Researcher: The target is an excisionase family DNA binding protein from Acidobacteriaceae: MTLMDALHSPNYLDPLWHPADTATYLGLHEKTVIKMARLHQLPALRLGKHWRFRRADLVAWTESQVQSTCQPVE

The starting binder is a nanobody of 118 residues: EVQLVESGGGLVQPGGSLTLSCAASGFTFSSSSMAWYRQAPGKKRELVAAINAERDTMYMDSVKGRFTISRDNAKNSVYLQMNSLRAEDTAVYYCARTSPLRPGRISWGQGTLVTVSS

Computed backbone of the complex, before any changes:
Amino acid sequence: MTLMDALHSPNYLDPLWHPADTATYLGLHEKTVIKMARLHQLPALRLGKHWRFRRADLVAWTESQVQSTCQPVE
Amino acid sequence: EVQLVESGGGLVQPGGSLTLSCAASGFTFSSSSMAWYRQAPGKKRELVAAINAERDTMYMDSVKGRFTISRDNAKNSVYLQMNSLRAEDTAVYYCARTSPLRPGRISWGQGTLVTVSS
């Protein structure tokens, strides 16, 4: 990947959040964010040994948690 | 087609214990991540505990050390053992499933009420 490709990559235009950034956004501990990602409770990307998060995915996920697709009934 | 049926809720005194069960159908249970969430009156639904297909577990800090999540793939069931219950644990508890294809998108059960009151 050339330098010009890196400047136009999704990472450049929409920088990926680290677990600490995500933790601040969600009001959680960083280790909790990592565990949630590993157990498929958050939309996340695995890059090597590290977790990364797209801000747009987290915003969409937060909105879907407020508006459940299943109605809670007794 | 996904069905999650919770049971085991009830009224219990502080310090008491309950075991919640969730019977699952309509998906490949053994490869799914499962979780328990809860919703207290006037609050948003929040994660309590989760378990993946490899039986790795996580717990939110508010329940760590008191609650234990487990699964039985032969019975397509997930359980939540709740010990040392407190008034703040009062909530409707929901069984939840996430698909590896849509992480963070959750299917819910109907819920079972747990009331902790002296």

How does it sit on the target?

Modeller: Every structure and binding outcome here is a computer prediction, with nothing measured. With each chain numbered sequentially, the nanobody covers a target helix bearing T32, K35, M36 and L39, and the following loop with H40 and Q41.

From CDR2, A50, N52 and M58 gather around target L39, and M58 also reaches K35 and M36. Target H40 lies against binder S33 and P103, and hydrogen-bonds to S33 and the G104 backbone. Target Q41 hydrogen-bonds to binder Y37 and T98. Framework L47 rests on target M36 and Q41, and framework M60 on target T32.

Researcher: Is the binder mutant with S to Q at position 33 worth synthesizing for tighter binding?

Modeller: No, it is predicted to bind worse. S33 in CDR1 touches and hydrogen-bonds to target H40, whereas the glutamine mutant has no reliable placement. The longer side chain may not fit that spacing.

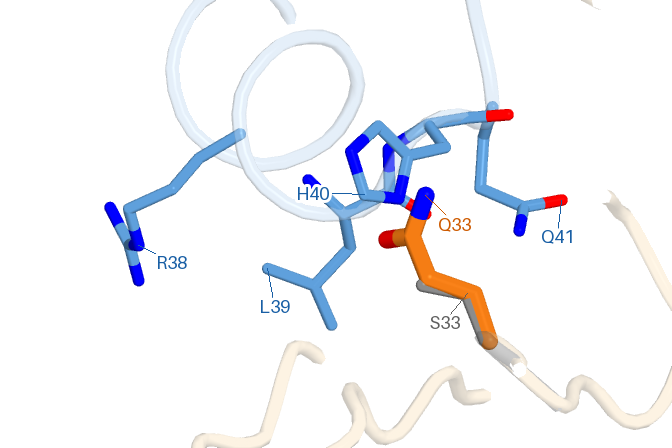
S to Q at position 33 on the baseline pose, with the old side chain gray, the new one orange, and target R38 to Q41 blue. Throughout, dashed lines are the polar contacts of just the one model drawn; some don't hold up in repeat predictions, and the text doesn't count them.

Researcher: Would D to G at position 56 be a step backward?

Modeller: Yes, predicted binding worsens. D56 in CDR2 only grazes target R38 and L39, yet with glycine the docking becomes uncertain. Losing a negative charge near R38 could matter, as could a looser loop.

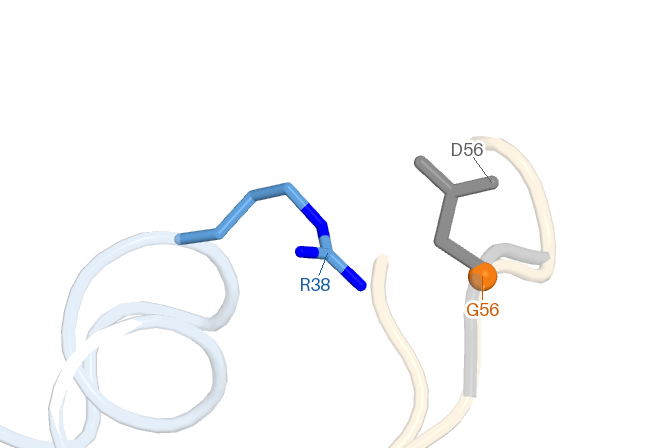
D to G at position 56, laid onto the baseline pose beside target R38.

Researcher: Rate this combination: A to L at position 35, N to L at 52 and M to V at 58.

Modeller: Most likely harmful, by the predictions. Binder A35 brushes target Q41, binder N52 rests on L39, and M58 spans the target helix. No convincing complex emerges for the mutant. Valine may lack methionine's reach, but no swap can be blamed individually.

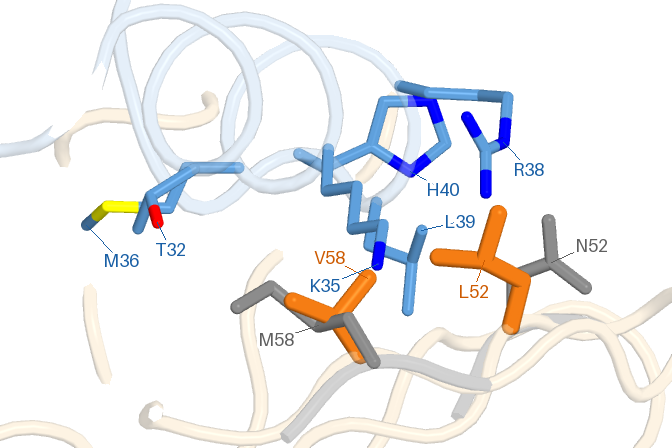
M to V at position 58 and N to L at 52 on the baseline pose, near target K35, M36 and L39.

Researcher: Is S to I at position 33 an improvement or a regression?

Modeller: A predicted regression, with no dependable pose. Isoleucine is branched and has no hydroxyl, so it cannot keep serine's hydrogen bond to target H40 and may crowd that spot.

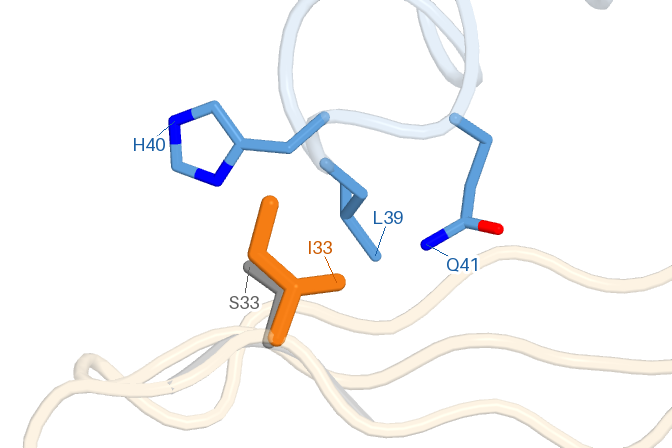
S to I at position 33 on the baseline pose, with target L39, H40 and Q41.

Researcher: Would G to S at position 104 give a stronger or a weaker candidate?

Modeller: Neither; it seems equivalent as modelled. G104 in CDR3 uses its backbone to hydrogen-bond to target H40 and W61, while serine only skims W61 and S64. The contacts don't explain why losing those bonds costs so little. The baseline keeps glycine.

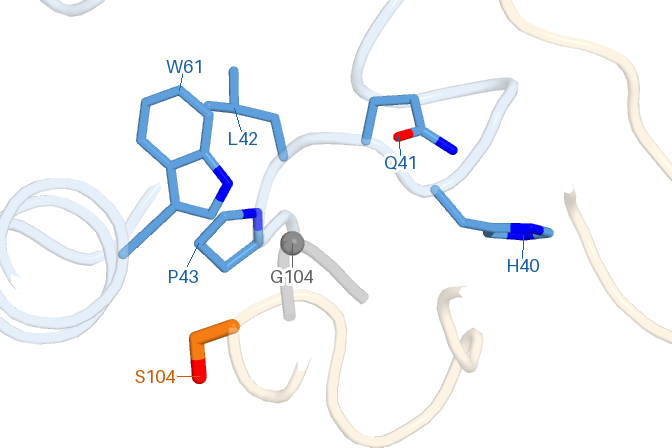
G to S at position 104, with target H40 to P43 and W61.

Researcher: Do I to Y at position 51, P to L at 103 and R to K at 105 make a weaker binder?

Modeller: Yes, weaker in prediction. Originally I51 has slight contact with target L39, P103 leans on target H40, and R105 has no lasting partner. The mutant cannot be placed with confidence. Losing proline's rigidity could contribute, though the swaps aren't separated here.

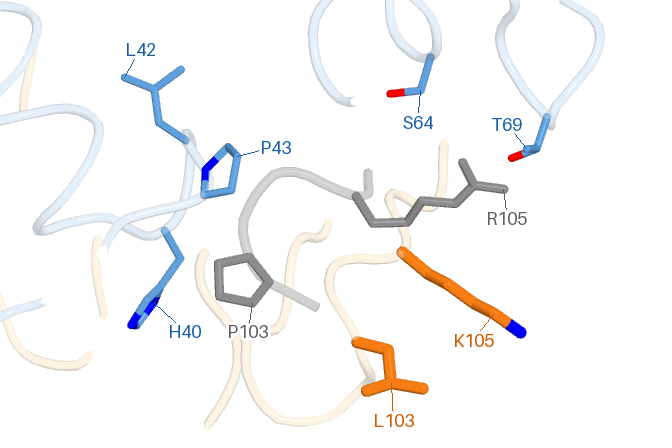
P to L at position 103 and R to K at 105 on the baseline pose, near target H40, P43 and S64.

Researcher: Is S to N at position 33 worth making?

Modeller: No, on this baseline it is expected to bind worse. Serine's hydrogen bond to target H40 gives way to an uncertain pose. Asparagine is also polar, but its amide may need a different geometry from the one available here.

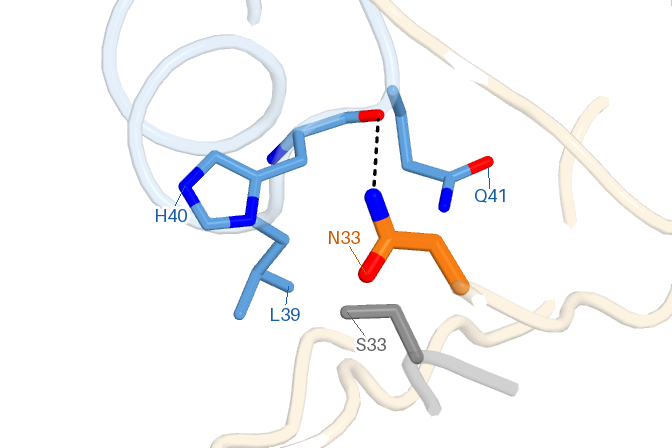
S to N at position 33, beside target L39, H40 and Q41.

Researcher: Would R to N at position 105 set the binder back?

Modeller: No, the prediction is more like standing still. Neither side chain holds a consistent contact with the target, which suggests the positive charge is dispensable. The swap isn't kept.

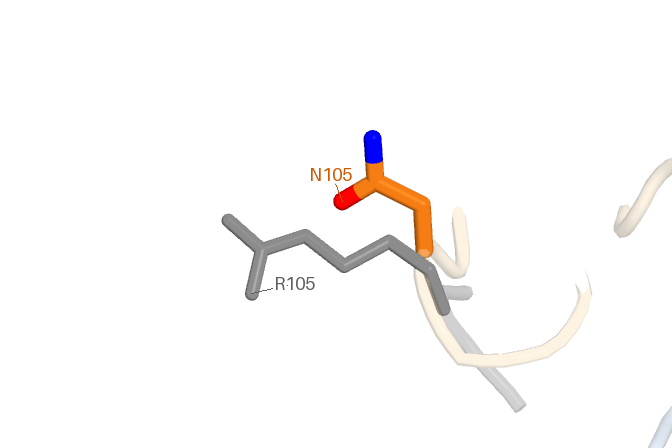
R to N at position 105, with the old binder laid onto the new pose and no target residue close enough to draw.

Researcher: How would you rate D to S at position 56, T to L at 98 and P to A at 103?

Modeller: Harmful to predicted binding, most likely. The baseline has D56 lightly against target R38 and L39, T98 bonded to target Q41, and P103 on target H40. The mutant finds no clear seat. Leucine cannot supply threonine's side-chain hydrogen bond, one plausible cause among several.

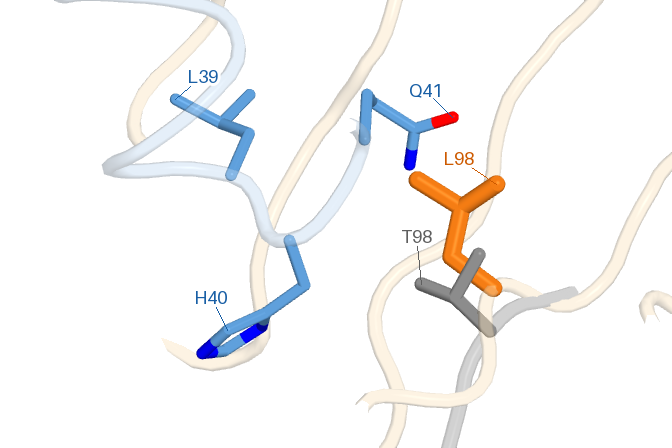
T to L at position 98 on the baseline pose, with target L39, H40 and Q41.

Researcher: Take S to N at position 33, D to N at 56 and G to S at 104. Improvement or regression?

Modeller: A computed regression. These swaps alter S33 and G104, both bonded to target H40, and neutralize D56 near target R38. The resulting pose is unreliable. The swap at 33 already hurts this baseline alone, so it may be enough to account for that.

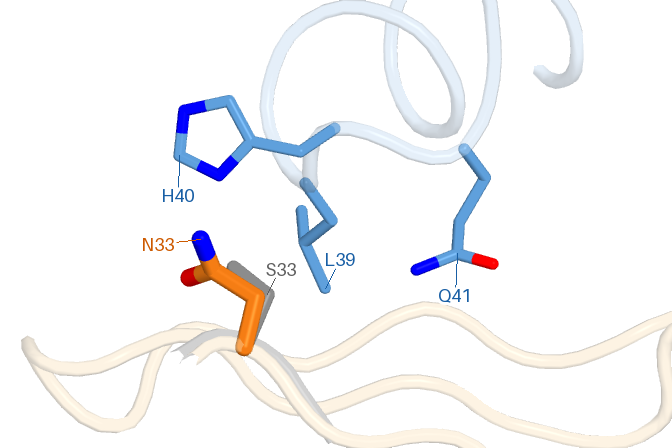
S to N at position 33, overlaid on the baseline pose near target L39, H40 and Q41.

Researcher: Is the mutant with R to S at position 102 a stronger or a weaker candidate?

Modeller: Neither; its predicted binding looks equivalent. This CDR3 position has no regular target contact with either residue, so there is probably little to lose or gain. The starting design remains the baseline.

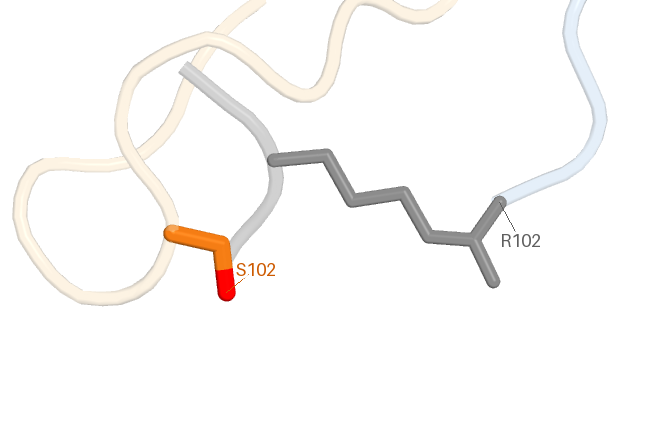
R to S at position 102, with no target residue near enough to show.

Researcher: Do M to E at position 58, T to Y at 98 and P to Y at 103 weaken binding?

Modeller: Yes, modelled binding is weaker, and the docking is unresolved. Glutamate puts a charge where M58 lies against target M36 and L39, even if target K35 is close. The tyrosines add large rings where compact residues meet target Q41 and H40. Any of these could be responsible.

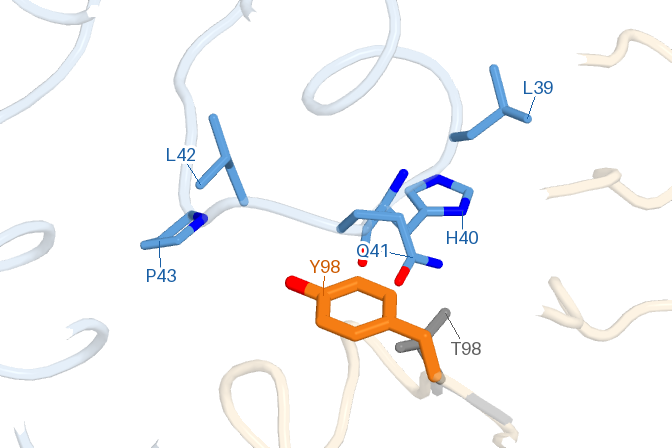
T to Y at position 98 on the baseline pose, with target L39 to P43.

Researcher: If I want tighter binding, should I synthesize I to W at position 51?

Modeller: No, the prediction is for poorer binding. I51 hardly reaches target L39, yet tryptophan leaves no trustworthy pose. That faint contact explains little; the big ring may disturb the nanobody's own packing beneath CDR2.

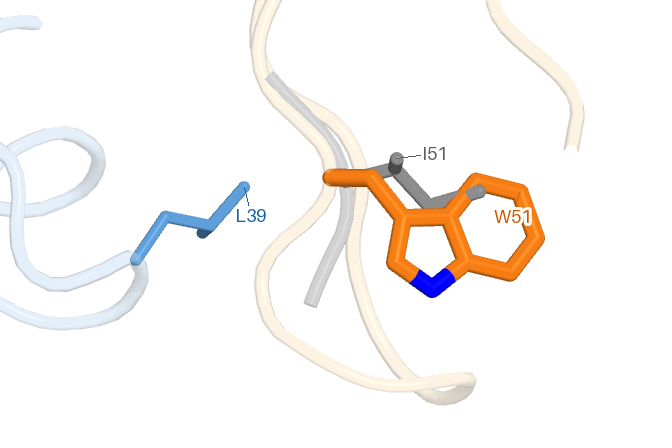
I to W at position 51 on the baseline pose, beside target L39.

Researcher: Would N to M at position 52 be a step backward?

Modeller: Yes, computed binding worsens. N52 sits against target L39, and the methionine mutant has no well-defined placement. A hydrophobic partner for leucine sounds suitable, but asparagine's compact, polar shape may support the CDR2 turn.

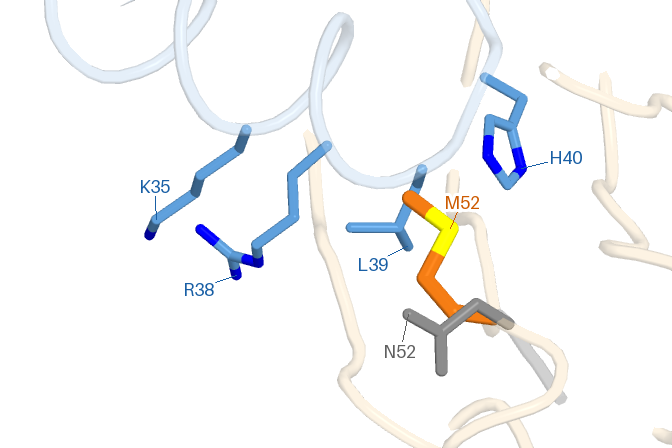
N to M at position 52 on the baseline pose, near target K35, R38, L39 and H40.

Researcher: Rate R to G at position 105.

Modeller: Most likely beneficial, according to the predictions. R105 has no persistent contact, and glycine just brushes target W61. But the pose shifts: binder T98 now presses against target Q41, and binder P100 against target L42 and P43. Since asparagine here makes no difference, glycine's small size or backbone freedom probably matters more than removing the charge. This mutant becomes the baseline.

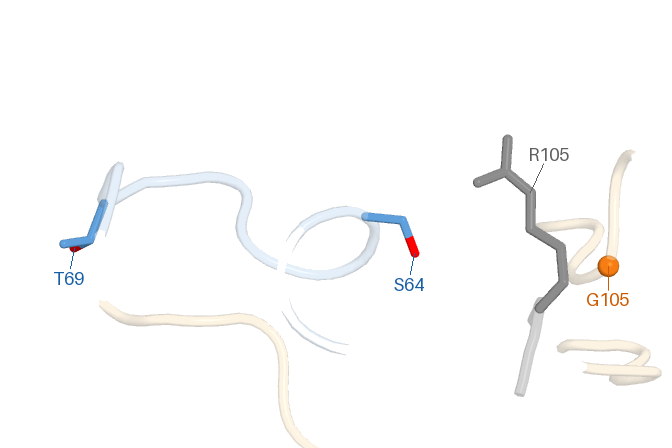
R to G at position 105, with target S64 and T69.

Researcher: Is I to T at position 106 an improvement or a regression over that baseline?

Modeller: A predicted improvement. I106 lies against target W61, whereas threonine hydrogen-bonds to target Q65, suggesting that a small polar group suits this edge. The framework also gains contacts: K44 with target V66, M60 with target L28, and a hydrogen bond from R45 to the target's Q65 backbone. T106 is carried forward with G105.

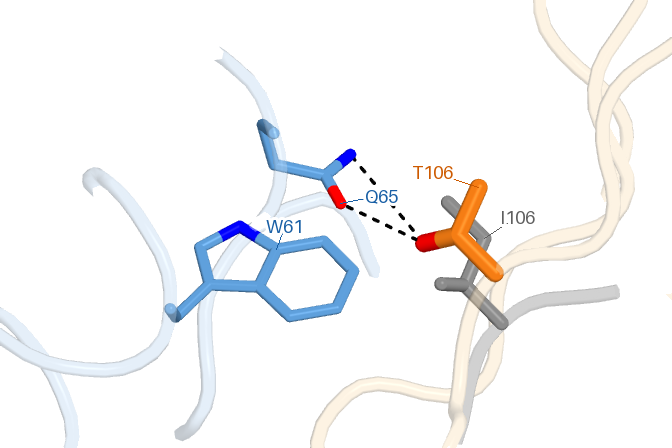
I to T at position 106, with target W61 and Q65.

Researcher: Would A to S at position 35, M to G at 58 and L to I at 101 give a stronger or a weaker candidate?

Modeller: Far weaker, it seems from the prediction, with no credible pose. In the baseline, binder A35 grazes target Q41, M58 covers target K35, M36 and L39, and L101 meets target P43. Glycine strips away the side chain covering the helix, a likely cause, though the other swaps may contribute.

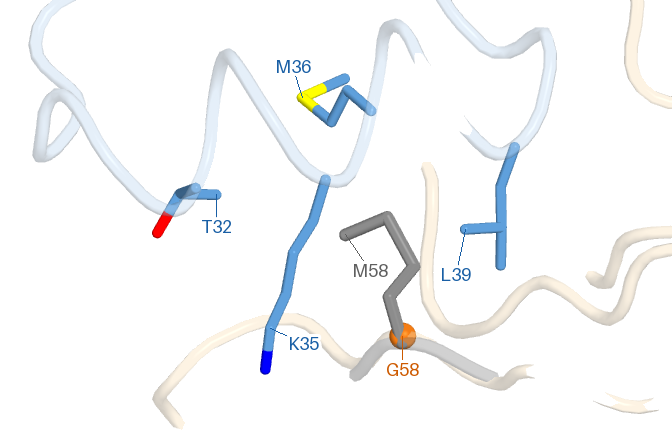
M to G at position 58 on the baseline pose, with target T32, K35, M36 and L39.

Researcher: Do S to N at position 33, A to G at 53 and T to I at 57 make a weaker binder?

Modeller: No, a stronger one as modelled, and all three are kept. N33 still touches target H40 but lacks serine's hydrogen bond. Before and after, binder position 53 has no stable contact and 57 only skims target L39.

Around target Q65, binder Y37 and T106 lose their hydrogen bonds. Binder R45 trades its earlier bond for a backbone-to-backbone one, another hydrogen bond and close packing. Asparagine at 33 hurts the starting design, so its tolerance here presumably depends on the accompanying swaps or the altered CDR3. No single swap can take the credit.

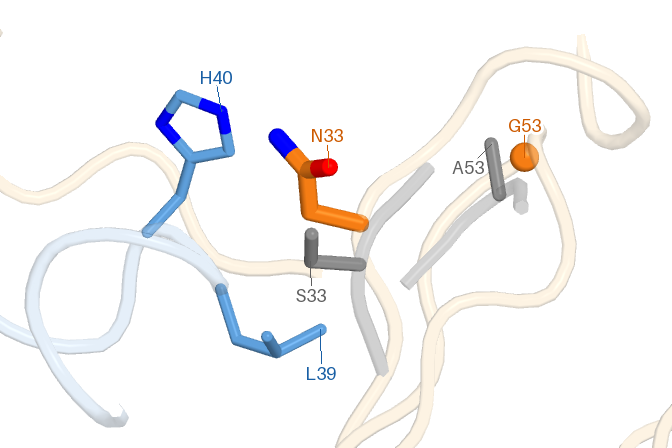
S to N at position 33 and A to G at 53, with target L39 and H40.

Researcher: Is T to A at position 98 worth synthesizing?

Modeller: No, it is predicted to bind far worse. T98 hydrogen-bonds to target Q41 and the H40 backbone, and also nestles against Q41. With alanine, the binder has no reliable position. This lone swap points to threonine's hydroxyl and snug shape as an anchor, and T98 stays.

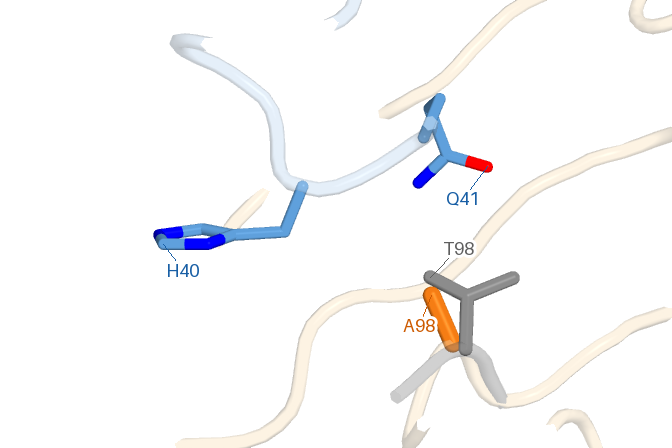
T to A at position 98 on the baseline pose, with target H40 and Q41.

Researcher: Which design comes out best overall?

Modeller: The one carrying N33, G53, I57, G105 and T106: EVQLVESGGGLVQPGGSLTLSCAASGFTFSSSNMAWYRQAPGKKRELVAAINGERDIMYMDSVKGRFTISRDNAKNSVYLQMNSLRAEDTAVYYCARTSPLRPGGTSWGQGTLVTVSS

Its predicted binding is far better than the starting design's, with moderate confidence in the interface.

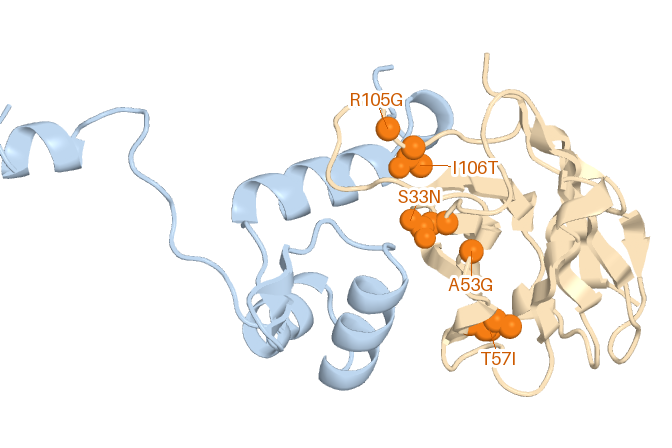
The whole final complex, with the target pale blue, the binder pale orange, and side chains that differ from the start as orange spheres.

Researcher: What does this target want from a binder?

Modeller: The predictions favor polar partners for the target's H40 and Q41 loop, most clearly threonine at binder position 98, alongside Y37. Over target M36 and L39, they favor hydrophobic cover from L47, A50 and M58, with a compact N52 beside them. That cover is inferred from contacts and combined swaps. An acidic residue seems to suit binder position 56, where aspartate forms a salt bridge with target R38 in the final design.

In CDR3, they favor glycine at 105 and threonine at 106. In the final pose, binder P100 and L101 lie around target P43, T106 rests on target W61, and framework R45 and W108 meet target Q65.

They argue against alanine at binder position 98, glycine at 56, tryptophan at 51 and methionine at 52, and less directly against shortening or charging M58. Position 33 depends on its surroundings: serine beats glutamine, isoleucine and asparagine in the starting design, while asparagine is accommodated once CDR2 and CDR3 have changed.